# A helical minibinder against profilin

This site on profilin, a small actin-binding protein, poses a problem of mixed chemistry. Its N- and C-terminal helices present aromatic rings and a methionine alongside acidic and amide side chains. A binder has to cover the nonpolar surface while leaving the polar groups with partners or access to water.

Target sequence: MAGWNAYIDNLMADGTCQDAAIVGYKDSPSVWAAVPGKSFANITAAEVGVLVGKDRSSFFVNGLTLGGQKCSVIRDSLLVDGEYTMDLRTKSTGGAPTYNITVTMTAKTLVLLMGKEGIHGGMINKKCYEMATHLRRSQY

Starting binder: VERLVFELYFSLLLLLARRAKRALRRRPRAARRTLRTLAKLYAKQVREASNPARYLPSYRRFKAFAES

In silico complex, binder last:
Amino acid sequence: MAGWNAYIDNLMADGTCQDAAIVGYKDSPSVWAAVPGKSFANITAAEVGVLVGKDRSSFFVNGLTLGGQKCSVIRDSLLVDGEYTMDLRTKSTGGAPTYNITVTMTAKTLVLLMGKEGIHGGMINKKCYEMATHLRRSQY
Amino acid sequence: VERLVFELYFSLLLLLARRAKRALRRRPRAARRTLRTLAKLYAKQVREASNPARYLPSYRRFKAFAES
């Protein structure tokens, strides 16, 4: 959807992020727009199900994946009214850097954002939260 | 592309432009860079619209606002 690709362009424009996606989570979950060639473009319906599912505890023990990227869950308020955010960090393999991720939920979408190396999780959270607030005000 | 999503996006760009203009006194170089980026993003969406002419007047108003 060309309109949703604009939101990806906007999220990526300041150079602080390496990946972004907007994902529909209702009925048949699917990626509406994402950065081409990055992990979030490959998010599956099963991965969405873990994010929005009723079990809010198992992923703290087991982690989860996003487009196959293994992540630790740092904080979960995704289903909490007035917050609707989840903070994660990528799991490192072979000494690679870790990156901060925020997922936010709107009426129809999940907005996902991954920072570049060294980008603080608070910045990613604020940026993702503000985008979701904009969408929620128009019932998205 | 739904027209509603397109119009929603333009409202976001205007919101961000207003924030950037408020920062012009304290951070003029960063604010101007942001305003130029927002204008480029707006222009890109107008070019990609099925009827770009429909959005040229709003784009001109946006660009004038961003540059004033």

All structures and outcomes here are predictions, with no affinity measurements behind them.

In the starting design, the binder's first helix sets V5 against target G3 and W4, and L8 against target H134, S138 and Y140. Binder Y9, L12 and R19 continue this face, while L41, K44 and Q45 on the second helix meet profilin's N-terminal helix. Each design is built on the current lead and compared with it, and edits always refer to the binder.

## The flanks of profilin's helix pair

R19P+L41F ranks far worse than the starting design. Binder R19 forms a salt bridge with target E130, and binder L41 rests on target D9 and N10, but the variant cannot be placed reliably. Proline removes the charge and may distort the helix, while phenylalanine may crowd the interface. Either could be responsible.

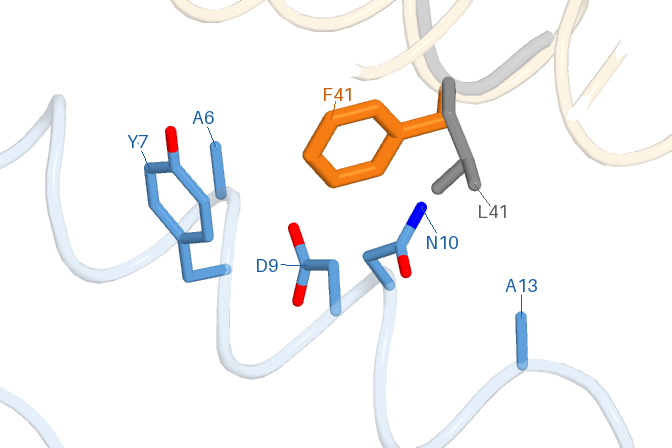
L41F is laid onto the earlier design's pose, with the old side chain gray, the new one orange, and target residues including D9, N10 and A13 blue. Here and below, any dashes link polar atoms that lie close in one sampled model; the text follows the consensus of the predictions, so the two can differ.

L8K+L16F underperforms badly in silico. The model finds no convincing arrangement for the complex. Lysine brings a charge to where binder L8 covers target H134, S138 and Y140, which plausibly carries a desolvation cost. Binder L16 only grazes target N10, though a ring there could also interfere.

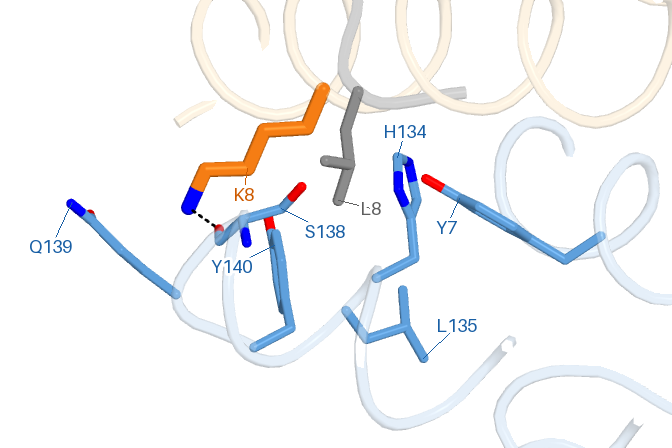
L8K is shown with target H134, S138 and Y140.

L8I+L16Q comes out far ahead in the prediction and becomes the current lead. Binder I8 still lies against target S138 and Y140, and its backbone keeps a hydrogen bond to target H134. Binder Q16 turns a marginal contact with target N10 into a hydrogen bond, a natural pairing of amides. Hydrogen bonds also appear between the binder's V5 backbone and target Y7, and between binder S11 and target H134. The helix may be better seated, but neither edit can be credited alone.

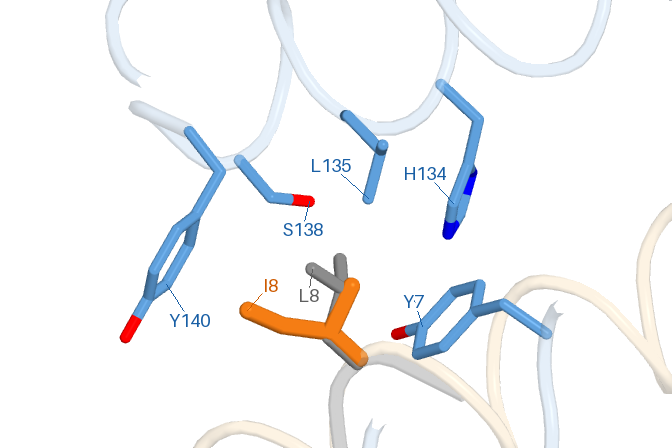
L8I is shown with target H134, S138 and Y140.

## The central patch and the second helix

For L4W+Y9W, the predicted effect is strongly negative. In the current lead, binder Y9 nestles against target A6, Y7 and N10 and hydrogen-bonds to the A6 backbone, whereas binder L4 just brushes target Y140. The variant has no dependable placement. Losing the tyrosine hydroxyl could explain this, as could the bulk of either indole.

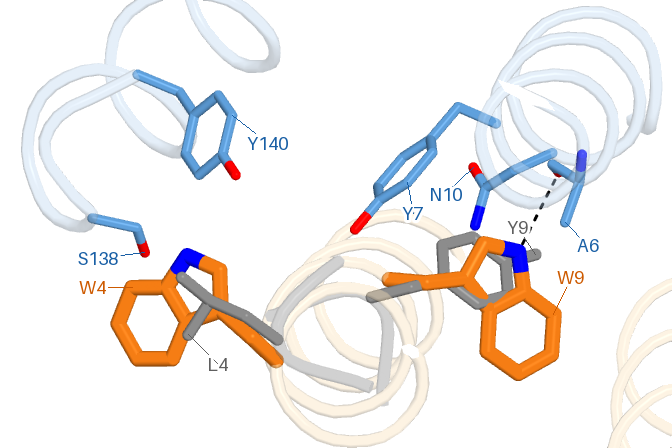
Y9W and L4W appear beside target A6, Y7, N10 and Y140.

L13M+L41Y falls far behind in the prediction. Binder L13 has only a glancing contact with target N10, while binder L41 sits directly against target D9 and N10. An aromatic ring may be too large at position 41, but the modelled complex is uncertain and the methionine's share is unknown.

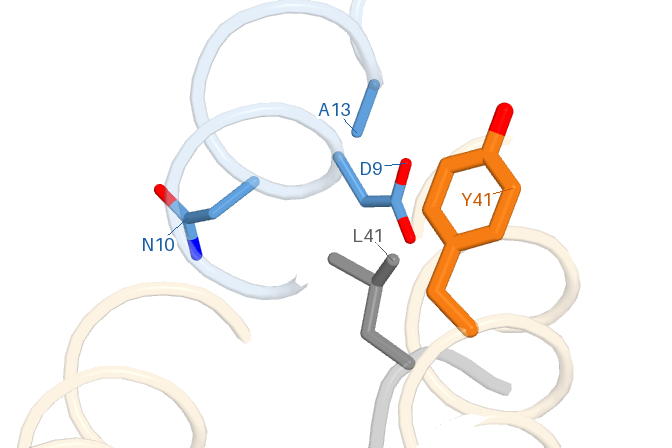
L41Y is drawn with target D9, N10 and A13.

With L12F+L41V, the modelled interface deteriorates sharply. Binder L12 normally spans both target helices, touching Y7, M131 and H134. The edits enlarge this central side chain and shorten the one facing target D9 and N10. No trustworthy structure emerges, and this design alone cannot say which edit is costly.

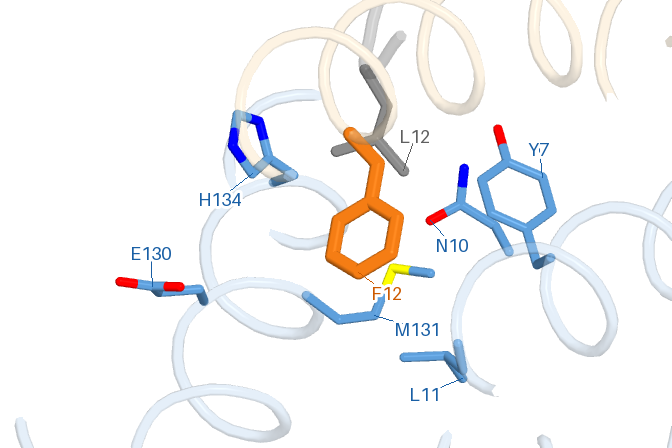
L12F is shown among target Y7, N10, E130, M131 and H134.

L12V+L41R also ranks far worse. Valine may fall short of the patch formed by target Y7, M131 and H134. Arginine could in principle pair with target D9, but it gives up leucine's compact nonpolar surface. Without a settled binding geometry, both ideas remain inferences.

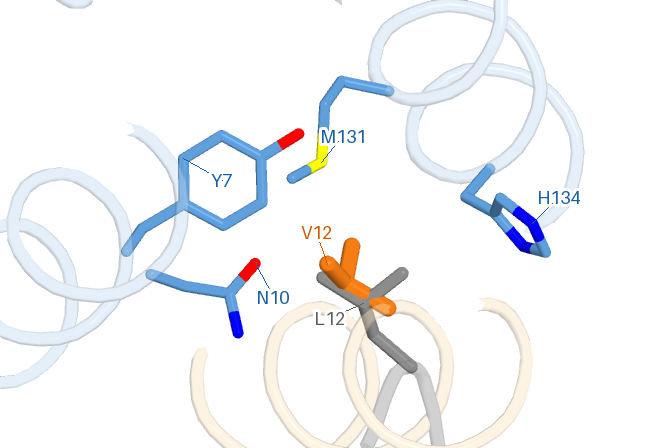
L12V appears with target Y7, N10, M131 and H134.

E2M+L12Q underperforms by a wide margin in silico. Binder E2 ordinarily leans on target A2, at the edge of the site, and the variant's own contacts cannot be assigned. Glutamine puts a polar amide where leucine covers aromatic and methionine side chains, a plausible penalty, although E2M may contribute.

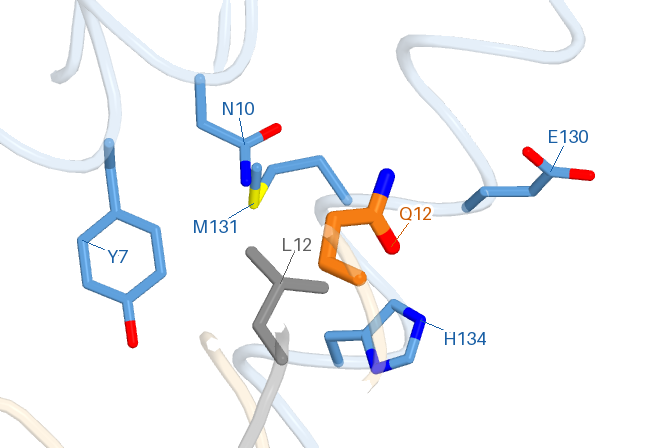
L12Q is drawn near target Y7, M131 and H134.

## Along profilin's N-terminal helix

Q45W ranks far worse than the current lead. Like the glutamine it replaces, binder W45 contacts target A6. Binder L41 even gains packing against target A13, as does binder K44 against target D9. The loss belongs to this edit alone, but the contacts do not explain it.

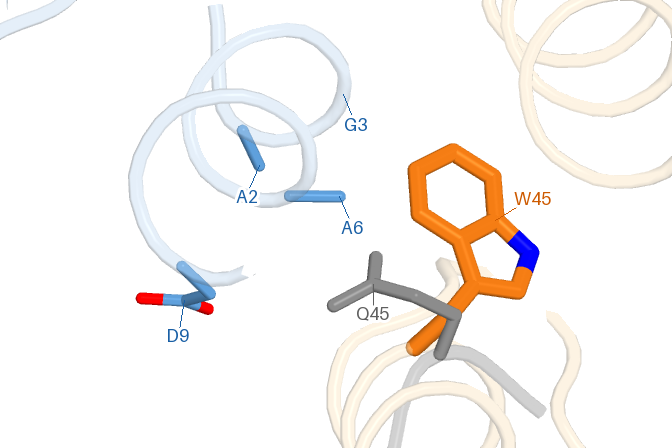
Q45W is shown with target A2, G3, A6 and D9.

The predicted effect of E2V+L12P is negative and large. Neither the edge contact with target A2 nor the central packing against target Y7, M131 and H134 can be confirmed in the variant. Proline lacks the backbone NH that a helix relies on, making it the likelier cause, though valine is not tested separately.

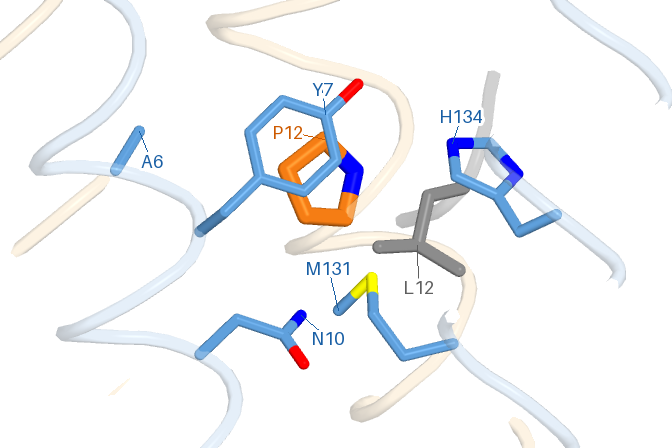
L12P appears beside target Y7, M131 and H134.

F6W+K44E comes out far behind in the prediction. Binder F6 lies over target G3, and binder K44 forms a salt bridge with target D9. Glutamate would turn that attraction into repulsion, while tryptophan adds bulk close to the target backbone. Either might account for the lack of a well-defined complex.

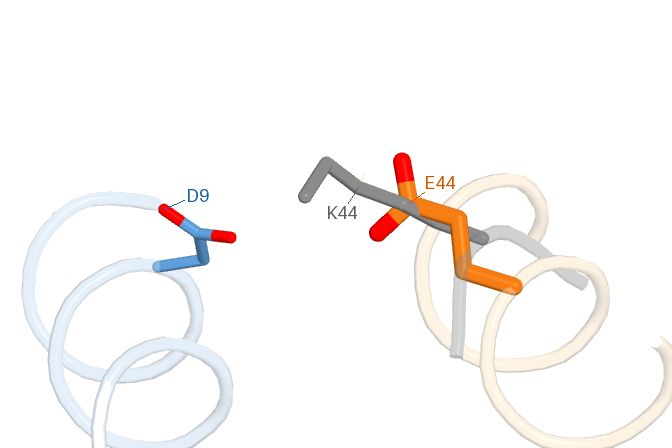
K44E is shown with target D9.

Under Q16T+T37M, the modelled interface deteriorates severely. Threonine may be too short to reproduce the hydrogen bond from binder Q16 to target N10, and it is less suited to a helix. Binder T37 scarcely reaches target A13, so methionine could add crowding there. The variant's placement is too uncertain to distinguish these explanations.

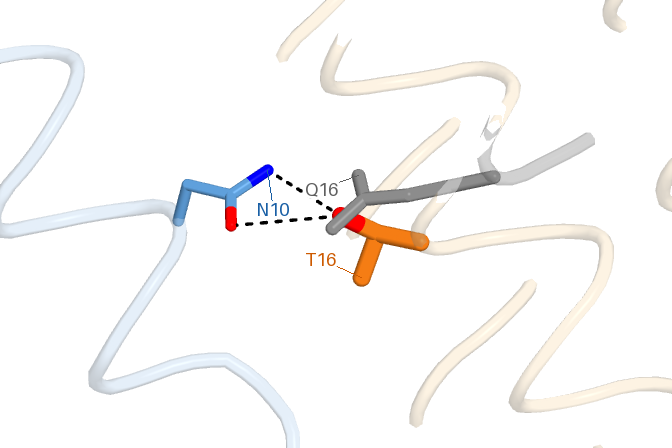
Q16T is drawn with target N10.

## The surface from target G3 to H134

F6H+L12I underperforms heavily in silico. Histidine makes the binder's ring over target G3 more polar. Isoleucine keeps leucine's volume but branches nearer the backbone, which may fit poorly against target Y7, M131 and H134. No reliable complex is available to check either possibility.

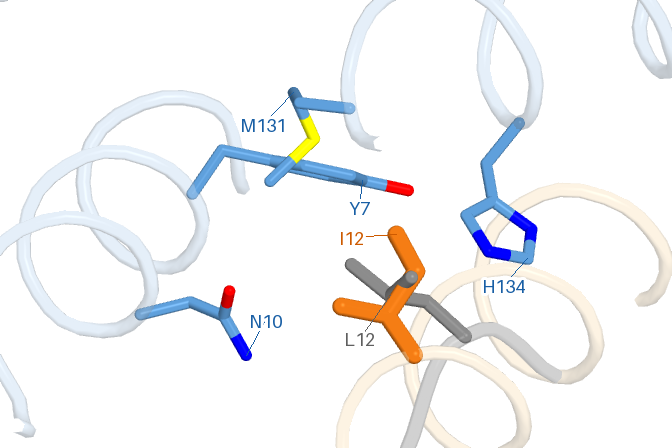
L12I is shown among target Y7, N10, M131 and H134.

Y9V+L13F ranks much worse. Valine offers neither the ring that binder Y9 lays against target A6, Y7 and N10 nor its hydroxyl. Phenylalanine at binder position 13 also adds bulk near target N10. The binding geometry becomes uncertain, and loss of the tyrosine is a reasonable but unproven cause.

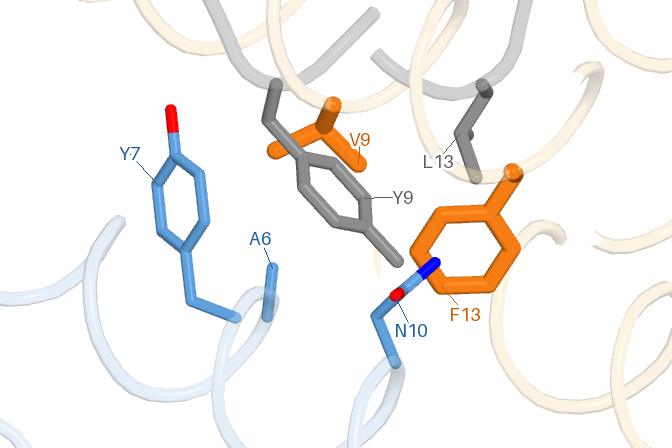
Y9V and L13F appear with target A6, Y7 and N10.

L12F alone outperforms the current lead in silico and is carried forward. Binder F12 keeps contact with target M131 and H134, trades target Y7 for N10 and E130, and adds a hydrogen bond from its backbone to H134. Binder Q45 also gains a hydrogen bond to the backbone of target G3. The broader ring appears to cover the space between the target helices more fully. Since L12F+L41V differs only by the valine, its large loss points to L41V, at least alongside F12.

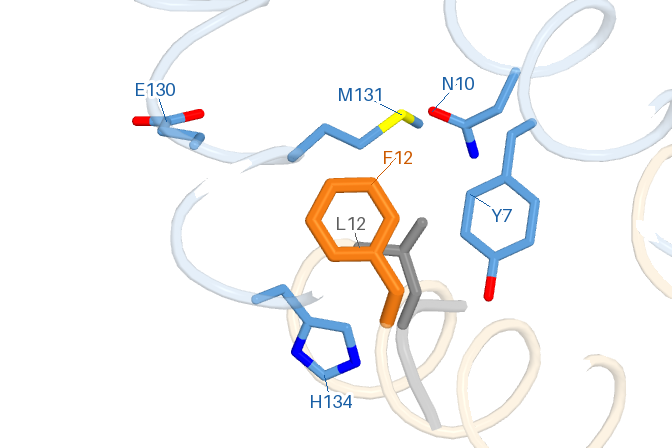
L12F is drawn with target Y7, N10, E130, M131 and H134.

For F6L+Q45A, the predicted effect is positive, and both edits are kept. Binder L6 still covers target G3, while binder A45 loses the hydrogen bond to G3 and only skims target A6. Elsewhere, binder V5 gains packing against target Y7 and Y140, and binder E2 settles against target A2. Smaller side chains may let this end of the binder sit closer, although their separate contributions are unknown.

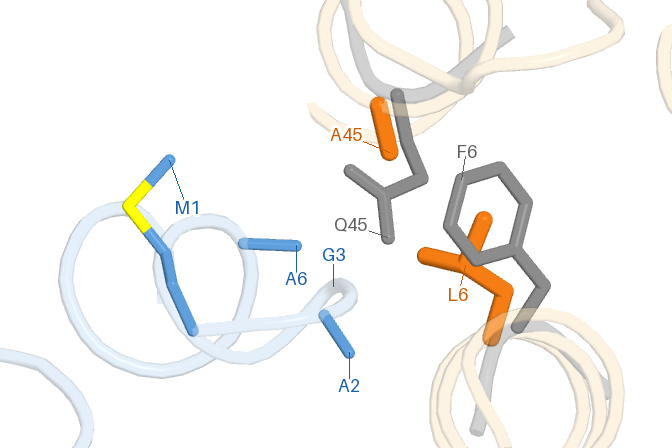
F6L and Q45A are shown with target M1, A2, G3 and A6.

## The whole interface

The best design carries F6L+L8I+L12F+L16Q+Q45A. It ranks far better than the start, and its interface is predicted with confidence.

Final binder: VERLVLEIYFSFLLLQARRAKRALRRRPRAARRTLRTLAKLYAKAVREASNPARYLPSYRRFKAFAES

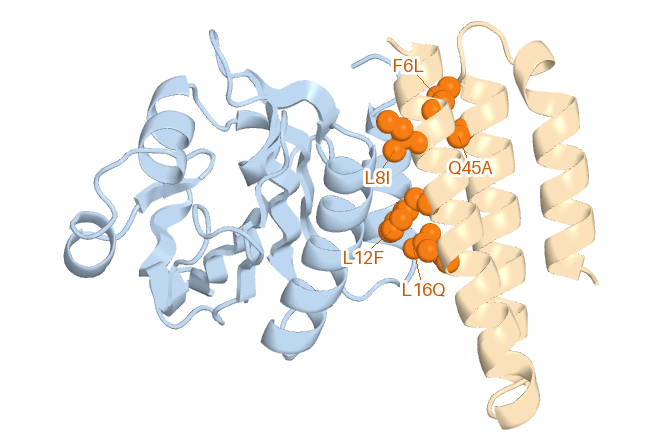
The final complex shows profilin in pale blue and the binder in pale orange, with side chains that differ from the start as orange spheres.

The predictions favor a nonpolar and aromatic face on the binder's first helix. Valine at position 5 covers target G3, W4, Y7 and Y140, and isoleucine at 8 meets target S138 and Y140. Tyrosine at 9 combines packing with a hydrogen bond to the target's A6 backbone, while phenylalanine at 12 reaches both target helices.

Around this core, they favor polar partners: binder S11 for target H134, binder Q16 for target N10, and binder R19 and K44 for target E130 and D9, respectively. Leucine is preferred at binder position 41, and leucine at 6 with alanine at 45 is favored as a pair.

The clearest things to avoid in the predictions are tryptophan at binder position 45 and valine at 41. Designs with proline in the first helix, lysine at 8, glutamate at 44, a replacement for Y9, or a polar or β-branched residue at 12 also rank far worse, though each carries a second edit that may share the blame.